Engineer: The target is an SGNH hydrolase domain-containing protein from the Enterobacter cloacae complex.

Target sequence: MITVNQEKLDIVAAMKPQRVVITWMMTGVNSIQIPQEAVAGILDTINLIKRVSPESKIIVIGPVPQWKQNLVAVMLKYWDEFHTYPPKYMDFELDKSMFTWDEALKSGLEPHGVKYISALNEMCNEQGCITRVGDGVKDLSAADWGHLTPASSAYLVDKIKGQLLN

Starting nanobody, numbered sequentially: QVQLQESGGGLVQAGGSLRLSCAGSGRLFDNYALAWFRQAPGKEREFVSSIQWDGDLTVYRDSVKGRFTIARDNAANAVYLQMNSLKPEDTAVYYCAAADYKSRKRYWGQGTQVTVSS

This is the structural model for those sequences.
Amino acid sequence: MITVNQEKLDIVAAMKPQRVVITWMMTGVNSIQIPQEAVAGILDTINLIKRVSPESKIIVIGPVPQWKQNLVAVMLKYWDEFHTYPPKYMDFELDKSMFTWDEALKSGLEPHGVKYISALNEMCNEQGCITRVGDGVKDLSAADWGHLTPASSAYLVDKIKGQLLN
Amino acid sequence: QVQLQESGGGLVQAGGSLRLSCAGSGRLFDNYALAWFRQAPGKEREFVSSIQWDGDLTVYRDSVKGRFTIARDNAANAVYLQMNSLKPEDTAVYYCAAADYKSRKRYWGQGTQVTVSS
């Protein structure tokens, strides 16, 4: 089901990088109905990479927070409904299925020697998931329902850089 | 302080078009998001579209993608919603909203009625 781009495989084969980082994309989730299919597809991709670059360390970054609609809309809806600015962390209109996917990906991949980094672990807490990393519109955590803004991408990378380089 | 006034609503047959306008009084800054919401009788108010005041990001609810276009005119201090291929389910009061994420203040217009007849 999940396939790696042949151009990306050719780059890996030529470069022989020390580390290859795989990120889970939201559009892939829409075409896959159960986590077991995603795990299988990611493992197939990892096997293809190892065939062309056996010394590469493979790192998988799990899903980022997703919202039931665009985050700007979620924020404005919260503000309208509760008459207060949304909290920094919240579960209002959060798509909580991503936690199920995160758990399934981690438990399915780590037994196969894959280093798994949970983005949700870094971006969420008991109150929900982060809505912003600064005070401007461009500092919202998501640009839409689930793609990180440049500012929140930088925030995530900063939080996980030790895991990436370890 | 920002005040918002919608115009351009009305009655239109299915398949037709309308262009909604939202005129702002008071300065709108780069840290603002401008949005259209709509509310049909007996239903919750719902997000339709938004645009950052600096213009780089437009967002649409799925049911209006390809039919509606949001645009801004910073010189006129206005935001627009071009609504094409209108359907009876688009019937609602349409509200313009501005959100100042830095000061954490919000502004709503009074709404304009859009009615799409079959």

Analyst: Every structure and outcome here is a computed prediction, with no lab measurement behind it.

Engineer: The first mutant is D100S+Y101M, in CDR3. D100 grazes target W79, while Y101 lies against target M75, Y85, G136, V137 and L140. Is predicted binding up, down or flat?

Analyst: Up, so this becomes the template for further mutations. S100 grazes target W79 and Y85, and M101 keeps most of tyrosine's partners, exchanging M75 for R132. Flexible methionine may fit this largely nonpolar patch better, but either mutation could be responsible.

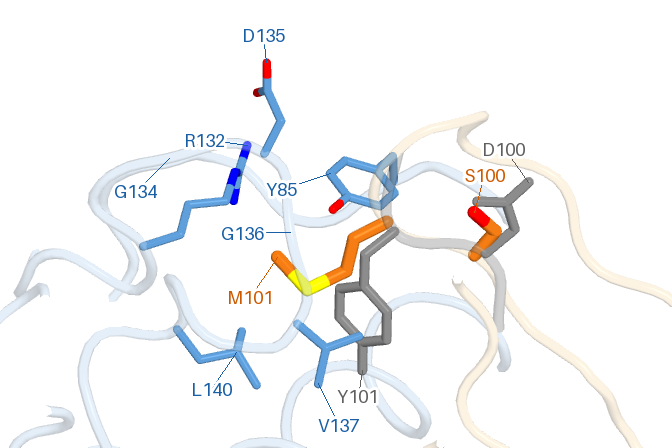
D100S+Y101M, with old side chains gray, new ones orange, and target residues including Y85, R132 and V137 blue. The close-ups each come from a single predicted structure, whose polar contacts are dashed; the text follows the consensus of the predictions, so the two can differ.

Engineer: V59 in CDR2 touches target N70 and A73. Would V59I be expected to bind better or worse than the template?

Analyst: Worse, so valine stays. Isoleucine touches the same residues, leaving the decline unexplained.

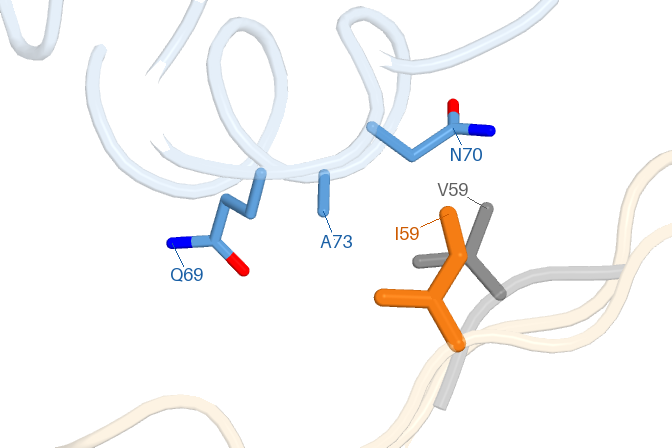
V59I beside target Q69, N70 and A73.

Engineer: A99 in CDR3 rests on W79 of the target's helix. What is the predicted effect of A99L on binding?

Analyst: Positive, and it joins the template. Leucine reaches target L76 as well as W79, probably filling hydrophobic space that alanine leaves empty. The binder also shifts, losing the salt bridge from its R45 to target D80 and forming one from its E44 to target K77.

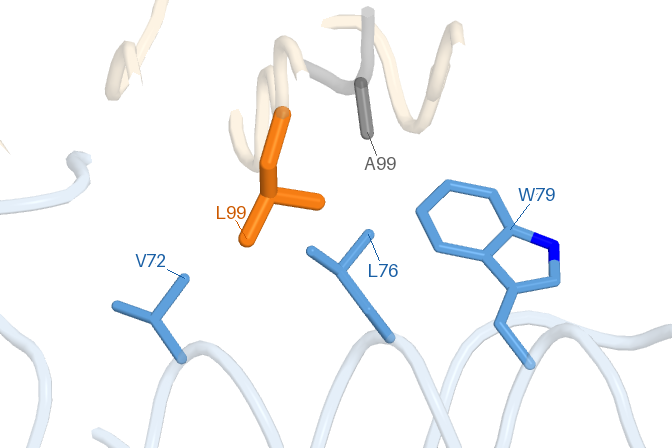
A99L with target V72, L76 and W79.

Engineer: L57 in CDR2 skims target A143, and L99 sits on target L76 and W79. Would L57P+L99W be worth keeping?

Analyst: No, predicted binding declines. P57 has no stable contact, while W99 adds target V72 and M75. Proline may distort its loop, or tryptophan may crowd the helix; this pair cannot distinguish the two.

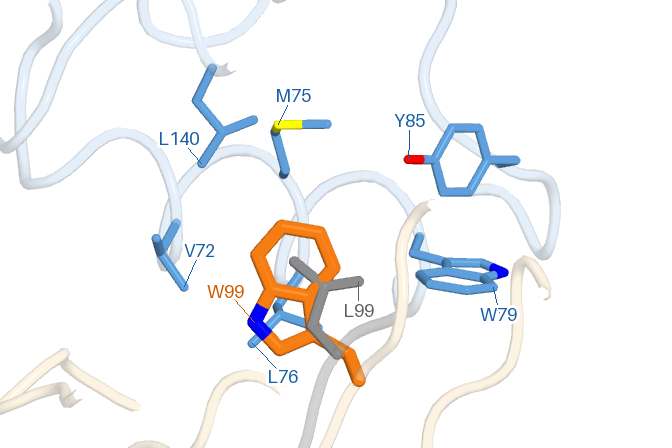
L99W among target V72, M75, L76 and W79.

Engineer: N31 in CDR1 brushes target V137, and K102 in CDR3 shares a backbone hydrogen bond with target D135. How would binding shift with N31K+K102V?

Analyst: It is predicted to stay about level, so the template stands. K31 settles against target V137, and V102 trades the hydrogen bond for contact with target G136 and V137. Gains and losses may cancel.

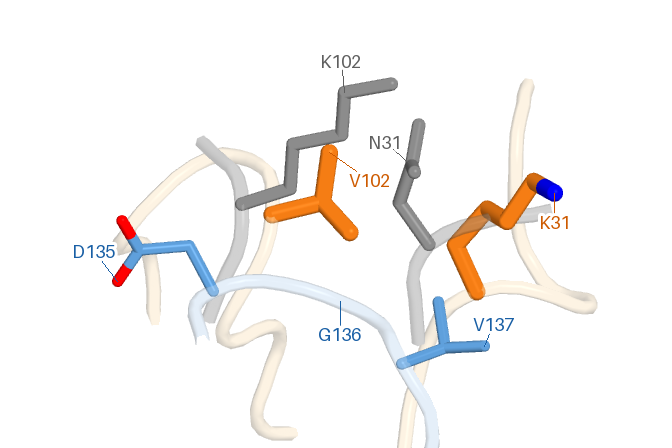
N31K+K102V near target D135, G136 and V137.

Engineer: Take L99W alone, replacing the leucine on target L76 and W79. Should it be considered a downgrade?

Analyst: Yes, a predicted downgrade, so leucine remains. Tryptophan adds target V72 and L140, but binder K102 loses its backbone bond to target D135. The large, rigid ring may be too bulky to sit comfortably, despite touching more residues.

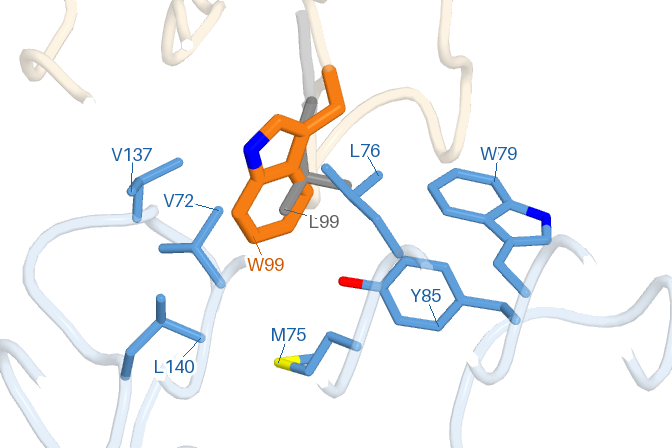
L99W with target V72, L76, W79 and L140.

Engineer: L34 in CDR1 has no lasting contact with the target. Is modelled binding up, down or flat after L34M?

Analyst: Up, and M34 is carried forward. It has no lasting contact either, so the interface offers no explanation. An effect on the nanobody's internal packing is possible.

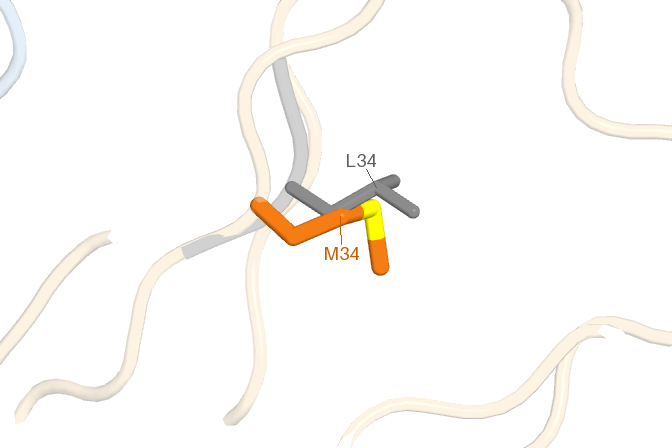
L34M, with no target residue near enough to draw.

Engineer: M101 touches target Y85, R132, G136, V137 and L140. R106, also in CDR3, lies on target L76 and W79 and forms a salt bridge with D80. Would M101Y+R106K bind better or worse?

Analyst: Far worse, by prediction, and it is dropped. The binder cannot be placed reliably, so its new contacts are unknown. Since the starting design accommodates tyrosine, losing arginine's broad, flat charged group may matter, but neither mutation is isolated.

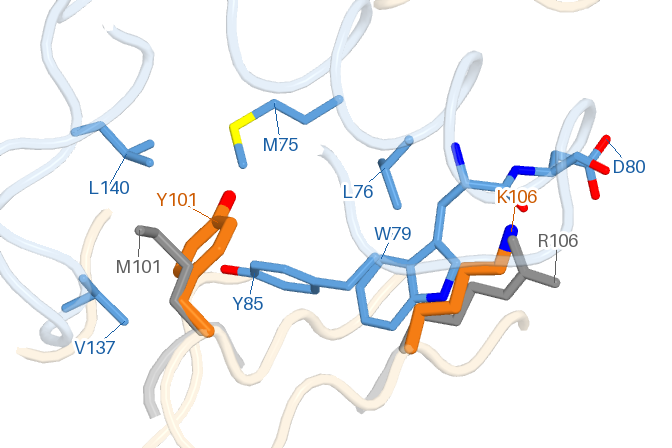
M101Y+R106K with target L76, W79, D80 and Y85.

Engineer: In CDR1, L28 makes no consistent target contact, and A33 touches target V72 and V137. What does L28T+A33I do to predicted binding?

Analyst: Positive, and both enter the template. T28 stays off the interface, while I33 meets target V137 and L140. New hydrogen bonds link binder Q52 to the backbone of target V137, and the backbone of binder M101 to target Y85. Isoleucine may seat this nonpolar loop better, though T28 could contribute.

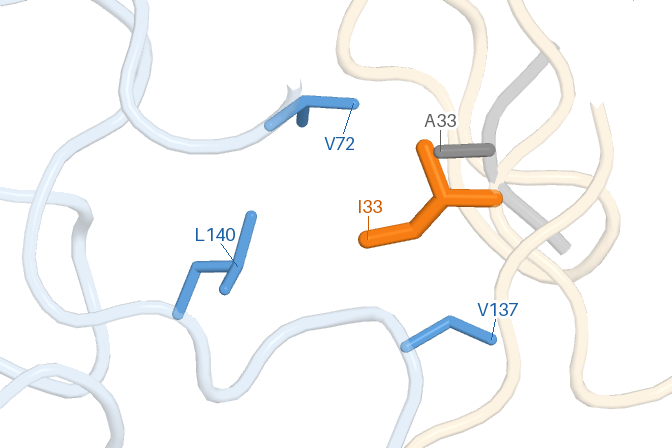
A33I beside target V72, V137 and L140.

Engineer: Besides those bonds, Q52 in CDR2 touches target V137 and K138, and M101 touches target M75, R132, D135, V137 and L140. How would binding shift with Q52D+M101W?

Analyst: It is predicted to weaken sharply, so neither is kept. No trustworthy bound arrangement emerges. Aspartate lacks glutamine's hydrogen bond donor, and tryptophan may overfill methionine's site; either could account for it.

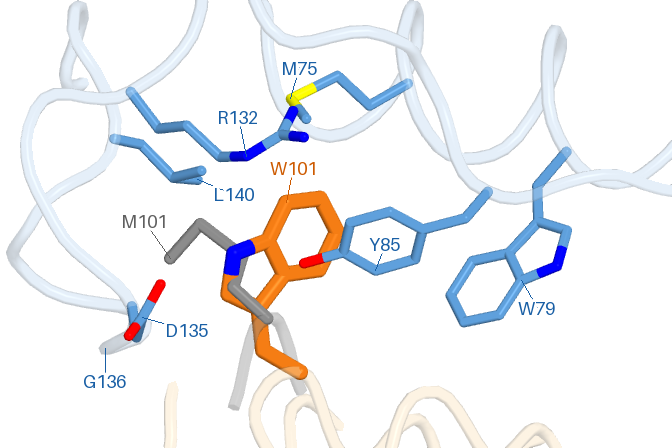
M101W among target M75, Y85, R132 and L140.

Engineer: D30 in CDR1 has no regular partner on the target. Is D30S a downgrade?

Analyst: No, essentially a lateral move in the predictions, and D30 stays. Serine finds no partner either, suggesting this charge matters little.

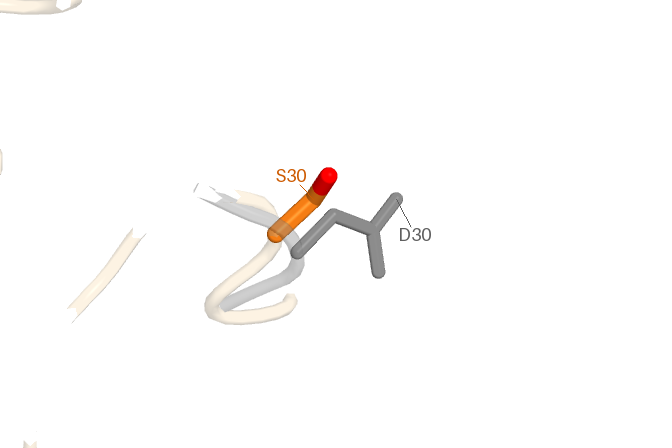
D30S, with no target residue within drawing range.

Engineer: Y32 in CDR1 only grazes target V137. Is expected binding up, down or flat after Y32K?

Analyst: Down, so tyrosine stays. Lysine still grazes V137, but hydrogen bonds disappear between binder M101 and target Y85, and between binder W108 and target D80. Binder R104 also nears the similarly charged target R132. The aromatic ring may help position the binding loops.

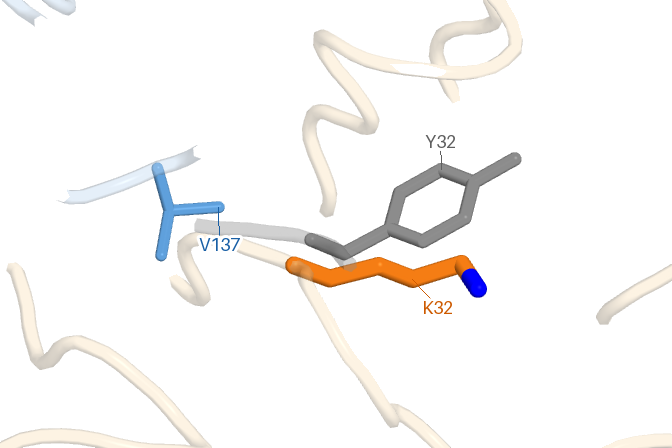
Y32K next to target V137.

Engineer: Its neighbour N31 also brushes target V137. Would N31T bind better or worse than the template?

Analyst: Neither; predicted binding is about the same, and N31 remains. Threonine makes the same glancing contact, though binder I33 loses touch with V137. This peripheral position seems tolerant.

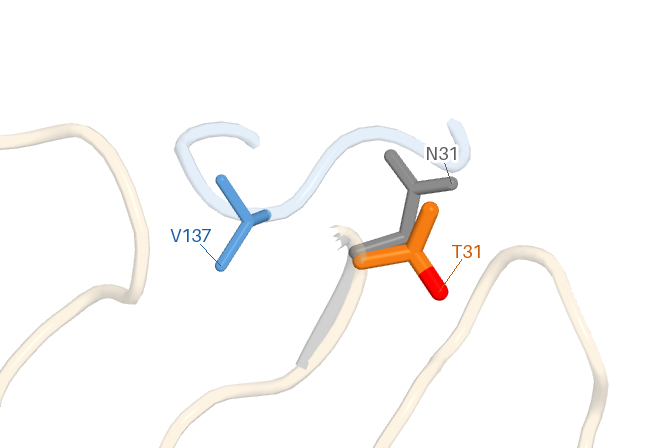
N31T next to target V137.

Engineer: Binder I33 rests on target V137 and L140, and binder L99 on target L76 and W79. What is the computed effect of I33V+L99M?

Analyst: Neutral, leaving the template unchanged. V33 touches target V72 and V137, while M99 adds target V72, M75 and L140. Binder Q52 loses its bond to the target backbone. Methionine's flexible reach may offset the smaller valine.

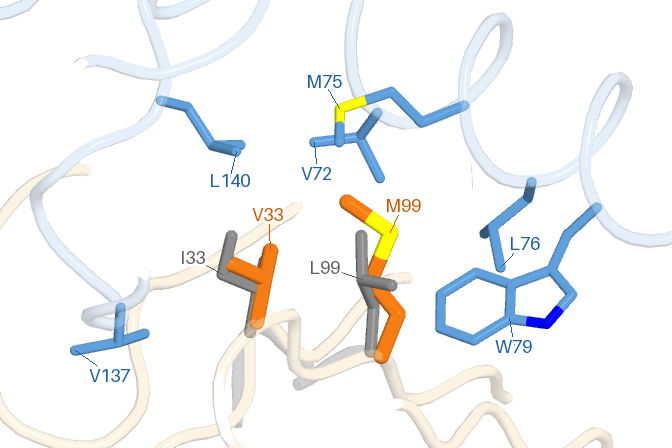
I33V+L99M with target V72, L76, W79, V137 and L140.

Engineer: L99V+R104L changes that same leucine and the CDR3 arginine lying on target Y85. Would it be worth adopting?

Analyst: No, modelled binding declines. Both positions keep their partners, but binder M101 loses its bond to target Y85 and its contacts with D135 and V137. Shorter valine may support CDR3 less well, although R104L could equally be the cause.

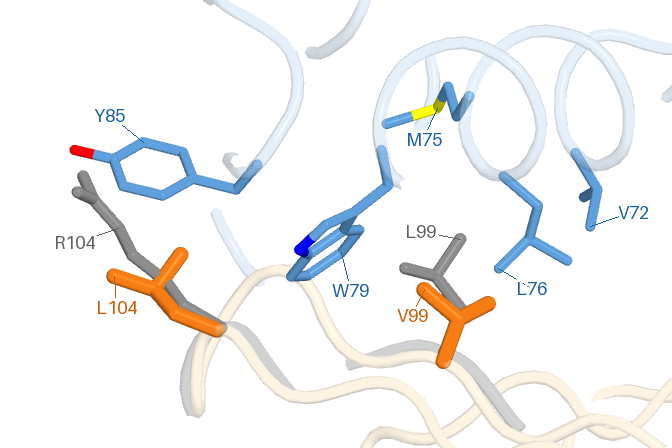
L99V+R104L near target L76, W79 and Y85.

Engineer: Binder I33 and M101 both touch target V137 and L140, and M101 also meets target M75, Y85, R132 and D135. How would binding shift with I33M+M101D?

Analyst: It is expected to weaken greatly, so the template holds. M33 touches target V72 and V137, while D101 touches only target Y85, G136 and V137. Binder K102 loses its backbone bond to target D135. Burying a negative charge near nonpolar residues and D135 is probably costly, though M33 may share the blame.

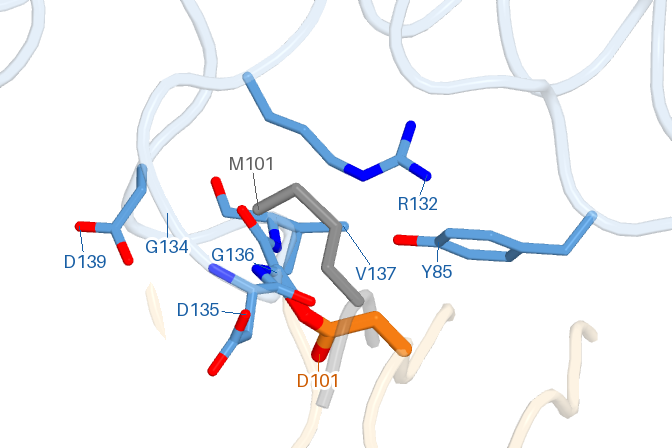
M101D with target Y85, R132, D135 and V137.

Engineer: Which design is best overall?

Analyst: The one carrying L28T+A33I+L34M+A99L+D100S+Y101M, which has a confidently modelled interface and is predicted to bind far better than the start.

Final sequence: QVQLQESGGGLVQAGGSLRLSCAGSGRTFDNYIMAWFRQAPGKEREFVSSIQWDGDLTVYRDSVKGRFTIARDNAANAVYLQMNSLKPEDTAVYYCAALSMKSRKRYWGQGTQVTVSS

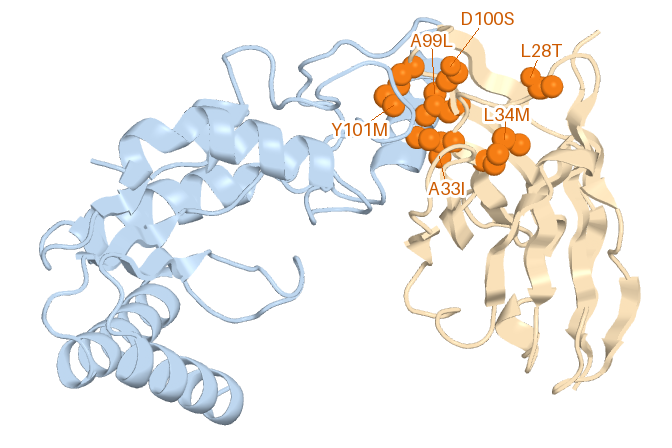
The final complex, with the target pale blue, the binder pale orange and side chains that differ from the start as orange spheres.

Engineer: What does this target want from a binder?

Analyst: The predictions favor medium-sized hydrophobic side chains at the centre: leucine at binder position 99 against target helix residues L76 and W79, and isoleucine at 33 and methionine at 101 against target loop residues V137 and L140. Of these, only leucine's benefit is isolated.

Polar contacts surround them. Binder Q52 bonds to the backbone of target V137, the backbones of binder M101 and K102 bond to target Y85 and D135, and binder R106 and W108 engage target D80. The predictions also favor binder Y32, M34 and V59, for less evident reasons.

They disfavor tryptophan at 99, lysine at 32 and isoleucine at 59. The steepest predicted losses all put an aromatic or acidic residue at 101, always alongside another mutation, so methionine is the safest choice there.